Redesigning an antibody against a DUF3892 protein

The target is a DUF3892 domain-containing protein from Paenibacillus: MDANRVIAVRVGPPETAEHHITHFKMESRAEMTQYEMIVYVQATPKTYYTYAGEKKTYLEIGRTVERVPYVRTHSDSTPDNNLLNLPRF

The starting binder is an antibody Fv: VH: QVQLVQSGAEVKKPGSSVKVSCKASGGTSRNSIVHWVRQAPGQGLEWMGGIIPVFGTTDYNQRFKGRVTITADESTSTAYMELSSLRSEDTAVYYCARFDYSYDPDTLSIYWGQGTLVTVSS VL: DIVMTQTPLSLSVTPGQPASISCRSSQSLVANLDNNYLHWYLQKPGQSPQLLIYFASNRASGVPDRFSGSGSGTDFTLKISRVEAEDVGVYYCMQSLGIRLTFGQGTKLEIK

The predicted pose of the binder on its target:
């Protein structure tokens, strides 16, 4: 039961991008708001993660075009993992 | 305006334990990491360990070989550091430091307690 | 562990003259949105450490503008444009990449 692993997400409308995610469910069964996850991803880089298939991918901080911070899993070239592919809860 | 207040100085005998408290006034502990740092006389700063209070997640400096236990009580906004099997070289000032993160990824607030002198002598 | 190396370890400065302190890390301190997780502290005689600079270059509240930080990745510098008597003490760099912290050895600044 890993407190650092994200296994599911809750997404708000329009549900088309990672910055629409509102809540994260951890493997430990803890629920994290987007606000909390933004705080802790900043506080401890390379700590929180999810799986895209079998590939472990760390969460990082991104910004929208409006400069709003959000949590993402994107790589520089092509995303192998997408938080939007996780189960909903 | 976060203020960290630590428990008072202690004189201990070798082989005993000490538990230092660090109480925060102001701010929320849900967005913080609390660290313990010590400074022996005439020496630099040495990290002992830290805790993320909302999760209870801890990490420790291996130089202490399991002699350090860090806990937090969110209901009283207090963190604790306990050092066991005290030796004379554990004589130091012990500081708590609290790192408050925010929604803004470019900001960070860091607060230090006043320090607690622990003297280990026979 | 990330090793932090400060130079010099001791510095004697005539009042009104500049001072410069270097800090090097054993690995890059860059994370989230290109922030450098490197901070500078001053510990005045008999006091707790006080934050001067966070994220390599941001002055903490109340810190005089004669203090500035620069650098990125593994190489960082703290500069004091004109040293005053109240600047005496020990300066530390510290990394906070993750929960584990490491400090430089400290640089003692004295007035000559």
């Amino acid at each position: 039961m890993d407190a650092n692993r994200v296994i599911a997400v809750r997404v708000g409308p329009p549900e088309t991008a990672e910055h629409h995610i509102t809540h994260f469910k951890m493997e430990s069964r803890a629920e994290m708001t987007q606000y909390e996850m933004i705080v802790y991803v900043q506080a401890t880089p390379k700590t929180y993660y999810t799986y895209a298939g079998e590939k472990k991918t760390y969460l990082e901080i991104g910004r929208t075009v409006e400069r709003v911070p959000y949590v993402r899993t994107h790589s520089d070239s092509t995303p192998d993992n997408n938080l939007l592919n996780l189960p909903r809860f | 305006q976060v203020q960290l207040v630590q428990s008072g100085a202690e004189v201990k005998k070798p082989g005993s334990s000490v538990k230092v408290s660090c109480k925060a006034s102001g701010g929320t502990s849900r967005n913080s990491i609390v660290h313990w740092v010590r400074q022996a006389p005439g020496q630099g700063l040495e990290w002992m360990g830290g805790i993320i209070p909302v999760f209870g997640t801890t990490d420790y400096n291996q130089r202490f070989k399991g002699r350090v236990t860090i806990t937090a009580d969110e209901s009283t906004s207090t963190a604790y550091m306990e050092l066991s099997s005290l030796r004379s070289e554990d004589t130091a000032v012990y500081y708590c430091a609290r790192f408050d993160y925010s929604y803004d990824p470019d900001t960070l607030s860091i607060y230090w307690g006043q320090g607690t002198l622990v003297t280990v002598s026979s | 562990d990330i090793v932090m190396t400060q130079t010099p370890l001791s510095l004697s400065v005539t009042p009104g003259q500049p001072a410069s302190i270097s800090c090097r890390s054993s690995q890059s301190l860059v994370a989230n949105l290109d922030n450098n997780y490197l901070h500078w502290y001053l510990q005045k005689p008999g006091q707790s450490p006080q934050l001067l600079i966070y994220f390599a270059s941001n002055r903490a509240s109340g810190v005089p503008d004669r203090f500035s930080g620069s650098g990125s990745g593994t190489d960082f510098t703290l500069k004091i444009s004109r040293v005053e008597a109240e600047d005496v003490g020990v300066y530390y760099c510290m990394q906070s990449l993750g929960i584990r912290l490491t400090f430089g050895q400290g640089t003692k600044l004295e007035i000559k």

The site centres on a target helix carrying Tyr35 to Ala43, the following loop through Pro45 and Lys46, and strand residues including Met32, Ile61 and Arg63. Binder residues are marked VH or VL, and unmarked residues are the target's. Numbering is sequential along each chain. Nothing here was made or tested; all structures and outcomes are computed.

Step 1. What follows from VH I52L and Y101S with VL N32D and Y37K? VH Ile52 touches Tyr40 and VH Tyr101 touches Ala43, while both VL residues hydrogen-bond to target backbone.

Prediction: Binding is much weaker, with no reliable placement. Lost packing or hydrogen bonds could be responsible.

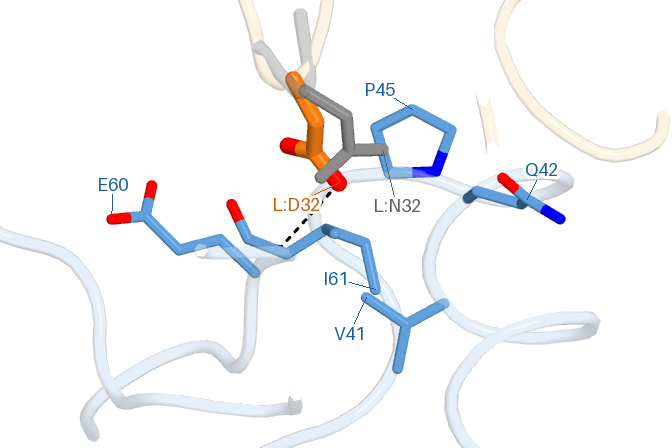
VL N32D near Val41 and Ile61, with the old side chain gray, the new one orange and target residues blue. Dashes in these pictures mark polar contacts in a single prediction; the text counts only contacts that most of the models share.

Step 2. How do VH Y101W, D104L and P105W fare with VL S96W? VH Tyr101 meets Ala43, which VL Ser96 grazes. VH Asp104 forms a salt bridge with Arg63, and VH Pro105 lies against Gln42, Ile61, Arg63 and Pro69.

Prediction: The variant is expected to bind worse, and its position is uncertain. Three tryptophans may be too bulky.

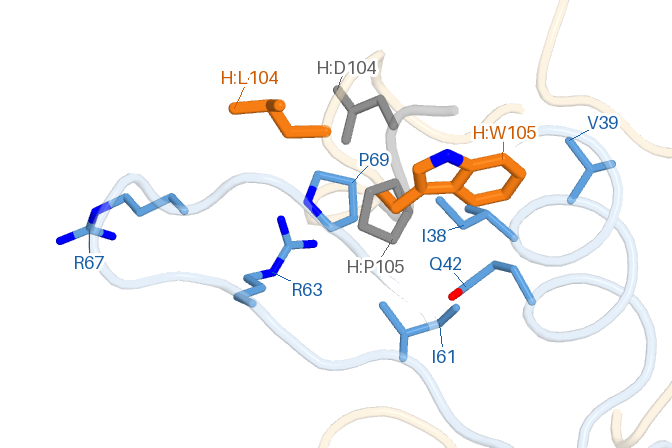
VH P105W and D104L near Gln42, Ile61 and Arg63.

Step 3. What about VH V54Y and Y103S with VL N32L and L33G? VH Val54 touches Tyr40, VH Tyr103 covers Tyr35, Ile38 and Pro69, and both VL residues contact Ile61.

Prediction: Modelled binding is far weaker, without a dependable structure. Serine and glycine may surrender too much nonpolar surface.

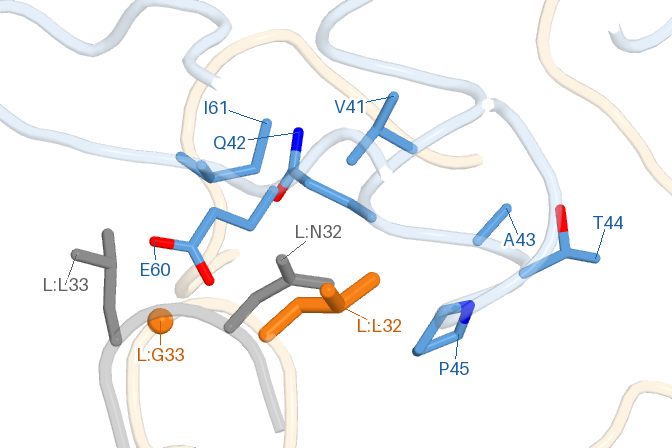
VL N32L and L33G, overlaid on the earlier pose, near Val41 and Ile61.

Step 4. What happens with VH S32M, V54D and D106E plus VL N32M? VH Ser32 has no steady partner, VH Val54 touches Tyr40, VH Asp106 pairs with Arg63, and VL Asn32 bonds to the Val41 and Ile61 backbones.

Prediction: Binding is about the same. The binder shifts, VH Asp54 hydrogen-bonds to Tyr40, and VL Met32 reaches Tyr35 and Ile38. These gains may offset losses, including the salt bridge at VH position 106.

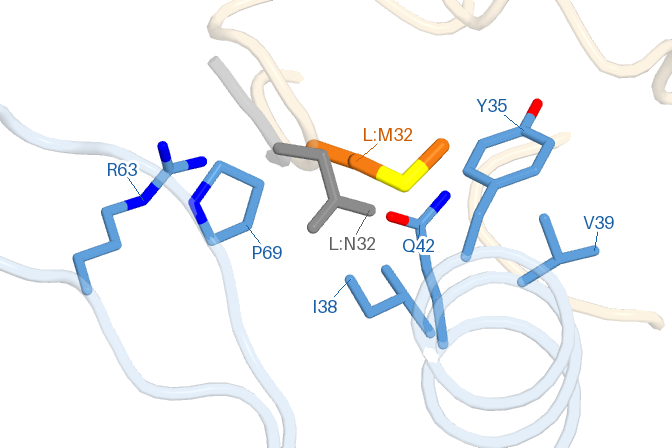
VL N32M near Tyr35, Ile38 and Gln42, with the old binder overlaid on the new pose.

Step 5. VH Asn31 rests on Val39, and VH Phe55 on Met32 and Tyr40. What do VH N31M and F55M do?

Prediction: The effect is roughly neutral. Both methionines keep those contacts, and VH Met55 adds Met37 and Tyr48. A flexible nonpolar chain apparently can stand in for the ring.

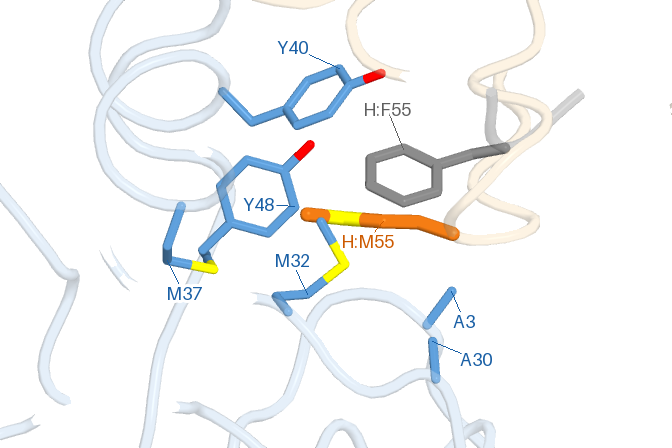
VH F55M near Met32, Met37, Tyr40 and Tyr48.

Step 6. What comes of VH S29D, R30L, F55H and Y103Q? VH Ser29 has no steady contact, VH Arg30 grazes Tyr40, and the two rings cover Met32 and Tyr40, and Tyr35, Ile38 and Pro69, respectively.

Prediction: Computed binding hardly changes. VH His55 hydrogen-bonds to Tyr48 and VH Gln103 to the Tyr35 backbone, perhaps balancing reduced packing and the lost VH Asp104 salt bridge.

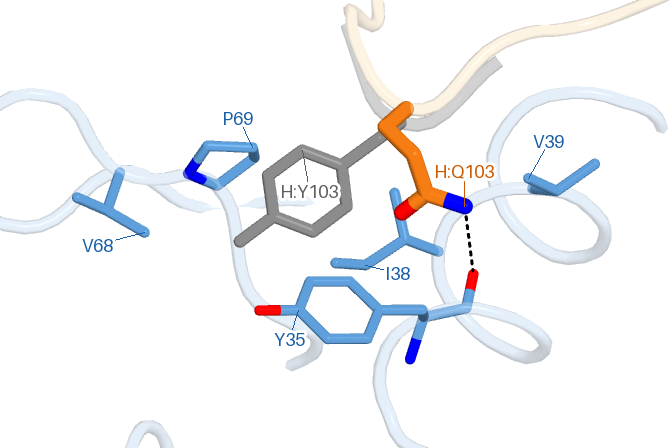
VH Y103Q near Tyr35, Ile38 and Pro69.

Step 7. How do VH R30L and I52T fare with VL Y37T and L97W? VH Ile52 contacts Tyr40, which VH Arg30 skims. Both VL residues lie against Pro45, and VL Tyr37 bonds to the Gln42 backbone.

Prediction: The effect is strongly negative, leaving no trustworthy pose. Disturbed packing around Tyr40 and Pro45 is a plausible cause.

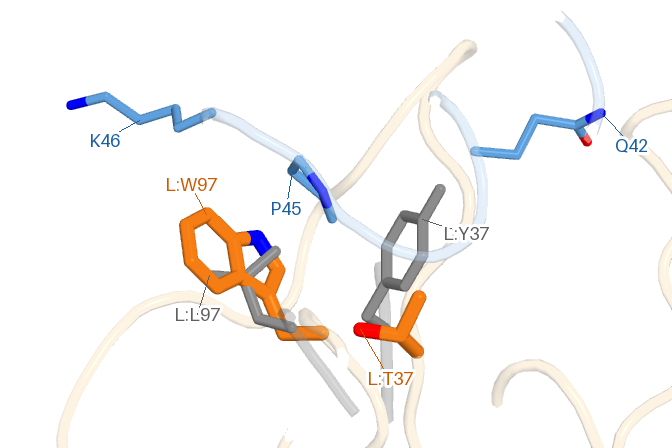
VL L97W and Y37T near Gln42, Pro45 and Lys46.

Step 8. VH Asp106 pairs with Arg63, and VL Tyr37 spans Gln42 and Pro45. What follows from VH D106S and VL Y37S?

Prediction: The pair is expected to impair binding, and placement is unresolved. Step 4 tolerates losing this salt bridge, so suspicion falls on removing the tyrosine, whose reach serine lacks.

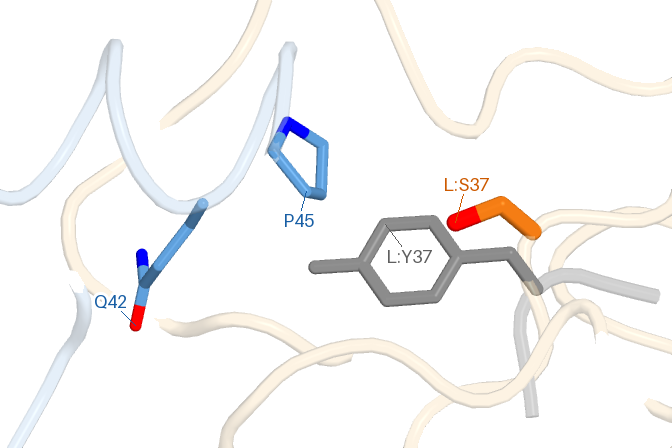
VL Y37S near Gln42 and Pro45.

Step 9. What about VH P105I with VL N32L, L33A and I99M? The first three original residues surround Ile61, while VL Ile99 brushes Thr44.

Prediction: This design is inferior by the score. With no reliable structure, contacts cannot explain why.

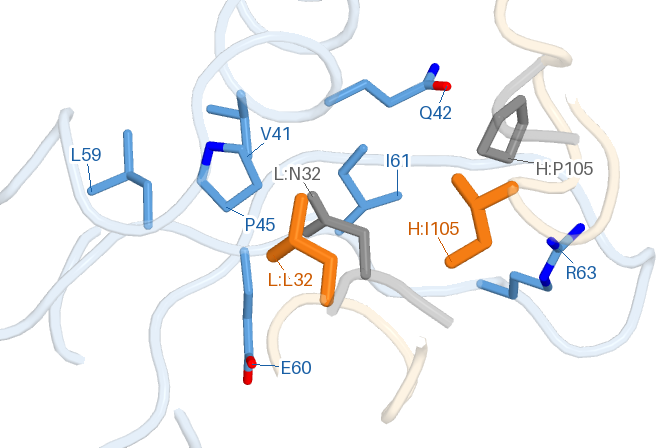
VL N32L and VH P105I near Gln42, Ile61 and Arg63.

Step 10. VH Arg30 skims Tyr40, and VH Phe55 covers Met32 and Tyr40. What do VH R30K and F55N do?

Prediction: Binding stays about level. Both new residues touch the target only lightly, while VL Tyr37 gains packing against Gln42. The phenylalanine ring seems dispensable.

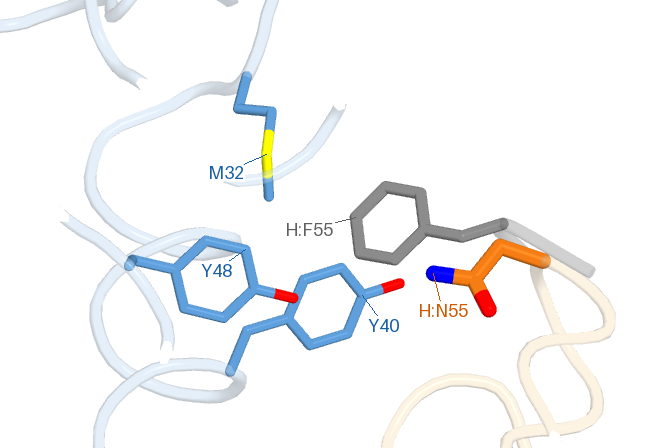
VH F55N near Met32, Tyr40 and Tyr48.

Step 11. What results from VH R30H, Y101I and P105Y with VL N32L? VH Arg30 grazes Tyr40, VH Tyr101 meets Ala43, and the other two contact Ile61.

Prediction: The variant is expected to bind worse and has no settled pose. Losing the ring over Ala43, or proline's constraint on the loop, might contribute.

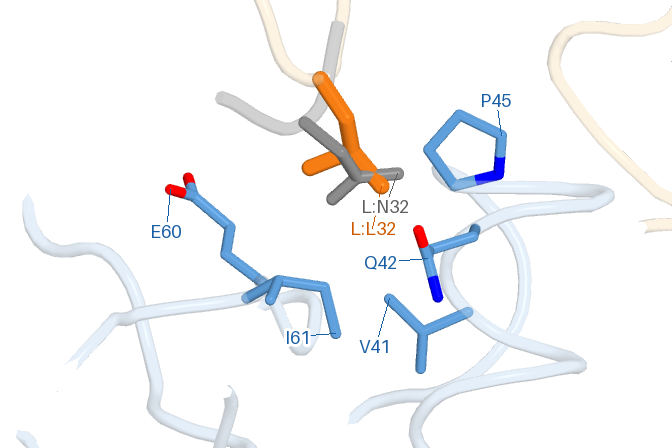
VL N32L near Val41, Pro45 and Ile61.

Step 12. How do VH Y103L, P105Y and D106G fare with VL G98S? VH Tyr103 covers Tyr35, Ile38 and Pro69, VH Pro105 and VH Asp106 contact Arg63, and VL Gly98 skims Ala43 to Pro45.

Prediction: There is little net effect. In a shifted pose, VH Leu103 meets Tyr35, Ile38 and Val39, and VL Ser98 reaches Lys46, possibly compensating for the lost Arg63 salt bridges.

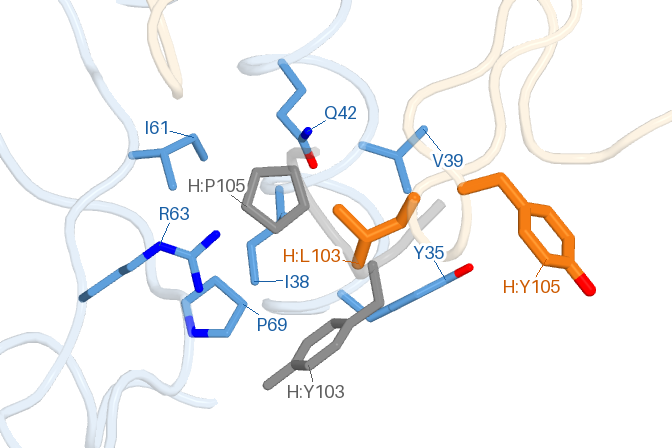
VH Y103L and P105Y near Tyr35, Ile38, Val39 and Arg63.

Step 13. VL Ser96 and VL Gly98 both brush Ala43, and the glycine also skims Thr44 and Pro45. What follows from VL S96N and G98Q?

Prediction: Modelled binding is stronger, and both replacements enter the running best, until now the starting design. VL Gln98 hydrogen-bonds to the Lys46 backbone, while VL Asn96 makes only light contact. VH Ser32 gains a backbone hydrogen bond to Tyr40, and VH Asp104 loses its salt bridge. Glutamine's reach to the loop probably helps, though neither replacement is tested alone.

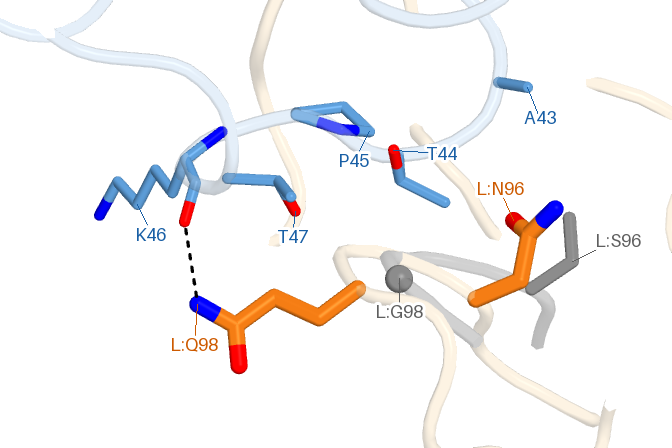
VL G98Q and S96N near Ala43, Pro45 and Lys46.

Step 14. What happens on adding VH V54I and Y103L with VL V30L and N32L? VH Val54 touches Tyr40, and VH Tyr103 covers Tyr35, Ile38 and Pro69. VL Val30 has no steady contact, and VL Asn32 bonds to the Val41 and Ile61 backbones.

Prediction: The set is expected to improve binding, and all four are carried forward. VH Leu103 fits against Tyr35, Ile38 and Val39, with a backbone hydrogen bond to Gln42. VL Leu32 meets Val41, Pro45 and Glu60, and VH Ile54 meets Glu36. Leucine plausibly suits the nonpolar patches along the helix. VL N32L also appears in three losing sets, so its companions seem to matter.

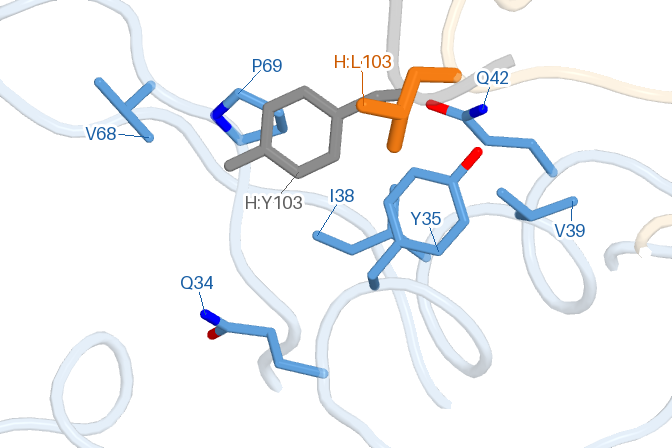
VH Y103L near Tyr35, Ile38, Val39 and Gln42.

Step 15. What do VH V34D, D100E and D106E do with VL N35L? None of these positions steadily touches the target in the running best.

Prediction: The effect is positive, and all four join the running best. They still make no steady target contact, although VH Arg30 now rests on Tyr35. The contacts do not clearly explain the gain; altered loop shape is one possibility.

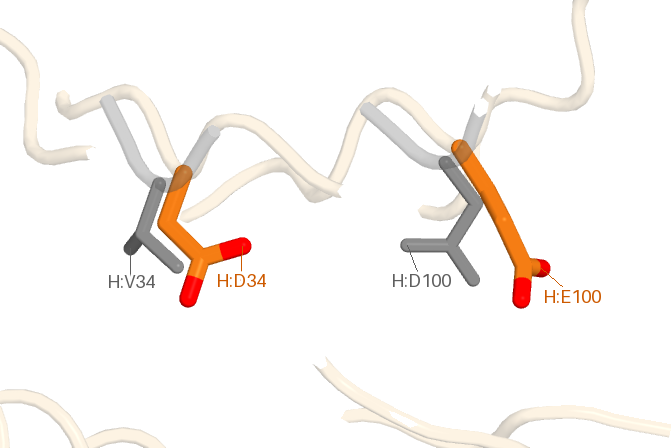
VH V34D and D100E, with no target residue close enough to draw.

Step 16. What about VH I52F, Y101F and D104N with VL L97R? The VH residues touch Tyr40, Ala43 and, lightly, Gln42, respectively. VL Leu97 lies against Pro45 and Lys46, bonding backbone to backbone with the latter.

Prediction: Computed binding is far weaker. The phenylalanines contact the helix, but the binder shifts and VH residues 30, 32 and 33 lose interactions with Tyr40. VL Arg97 trades the leucine's contacts for a backbone hydrogen bond to Thr44. Added bulk by Tyr40 or positive charge near Lys46 may be responsible.

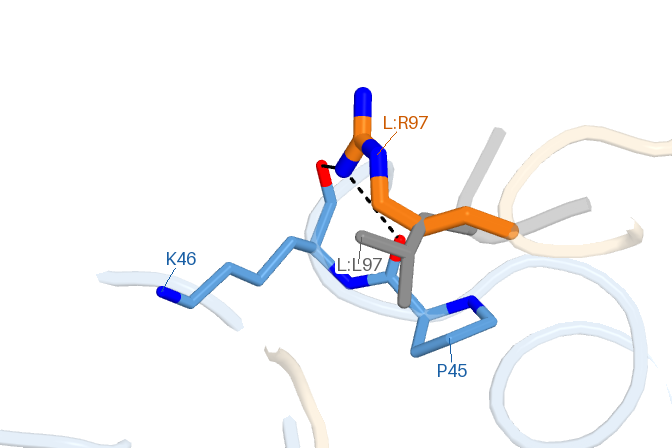
VL L97R near Pro45 and Lys46.

The best design combines steps 13, 14 and 15 and is predicted to bind far better than the start, with a confidently modelled interface: VH: QVQLVQSGAEVKKPGSSVKVSCKASGGTSRNSIDHWVRQAPGQGLEWMGGIIPIFGTTDYNQRFKGRVTITADESTSTAYMELSSLRSEDTAVYYCARFEYSLDPETLSIYWGQGTLVTVSS VL: DIVMTQTPLSLSVTPGQPASISCRSSQSLLALLDLNYLHWYLQKPGQSPQLLIYFASNRASGVPDRFSGSGSGTDFTLKISRVEAEDVGVYYCMQNLQIRLTFGQGTKLEIK

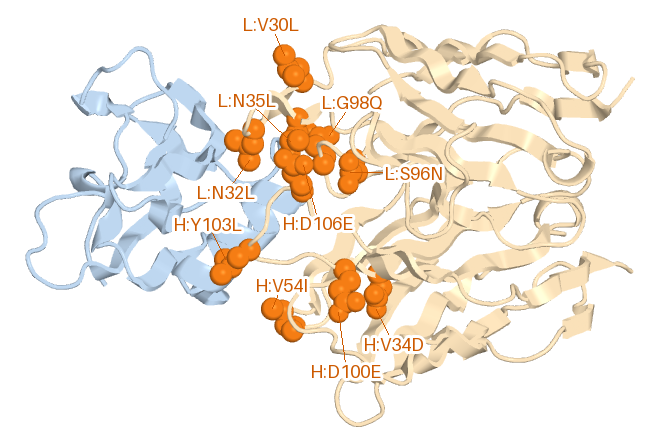
The whole final complex, with the target pale blue, the binder pale orange and side chains that differ from the start as orange spheres.

The predictions favor nonpolar packing along the target helix and adjoining loop, secured by hydrogen bonds to target backbone. That means leucine at VH 103 against Tyr35, Ile38 and Val39, isoleucine at VH 52 against Tyr40, and tyrosine at VH 101 over Ala43. Around Pro45, they favor VL Leu32 and VL Leu97, with VL Tyr37 and VL Gln98 long enough to bond to the Gln42 and Lys46 backbones. VH 55 accepts varied side chains, and salt bridges to Arg63 appear optional.

The predictions discourage replacing VH Ile52, VH Tyr101, VL Tyr37 or VL Leu97, or shrinking VL Leu33, since every set doing so is predicted to bind worse. Because the replacements come in groups, each position's role remains an inference.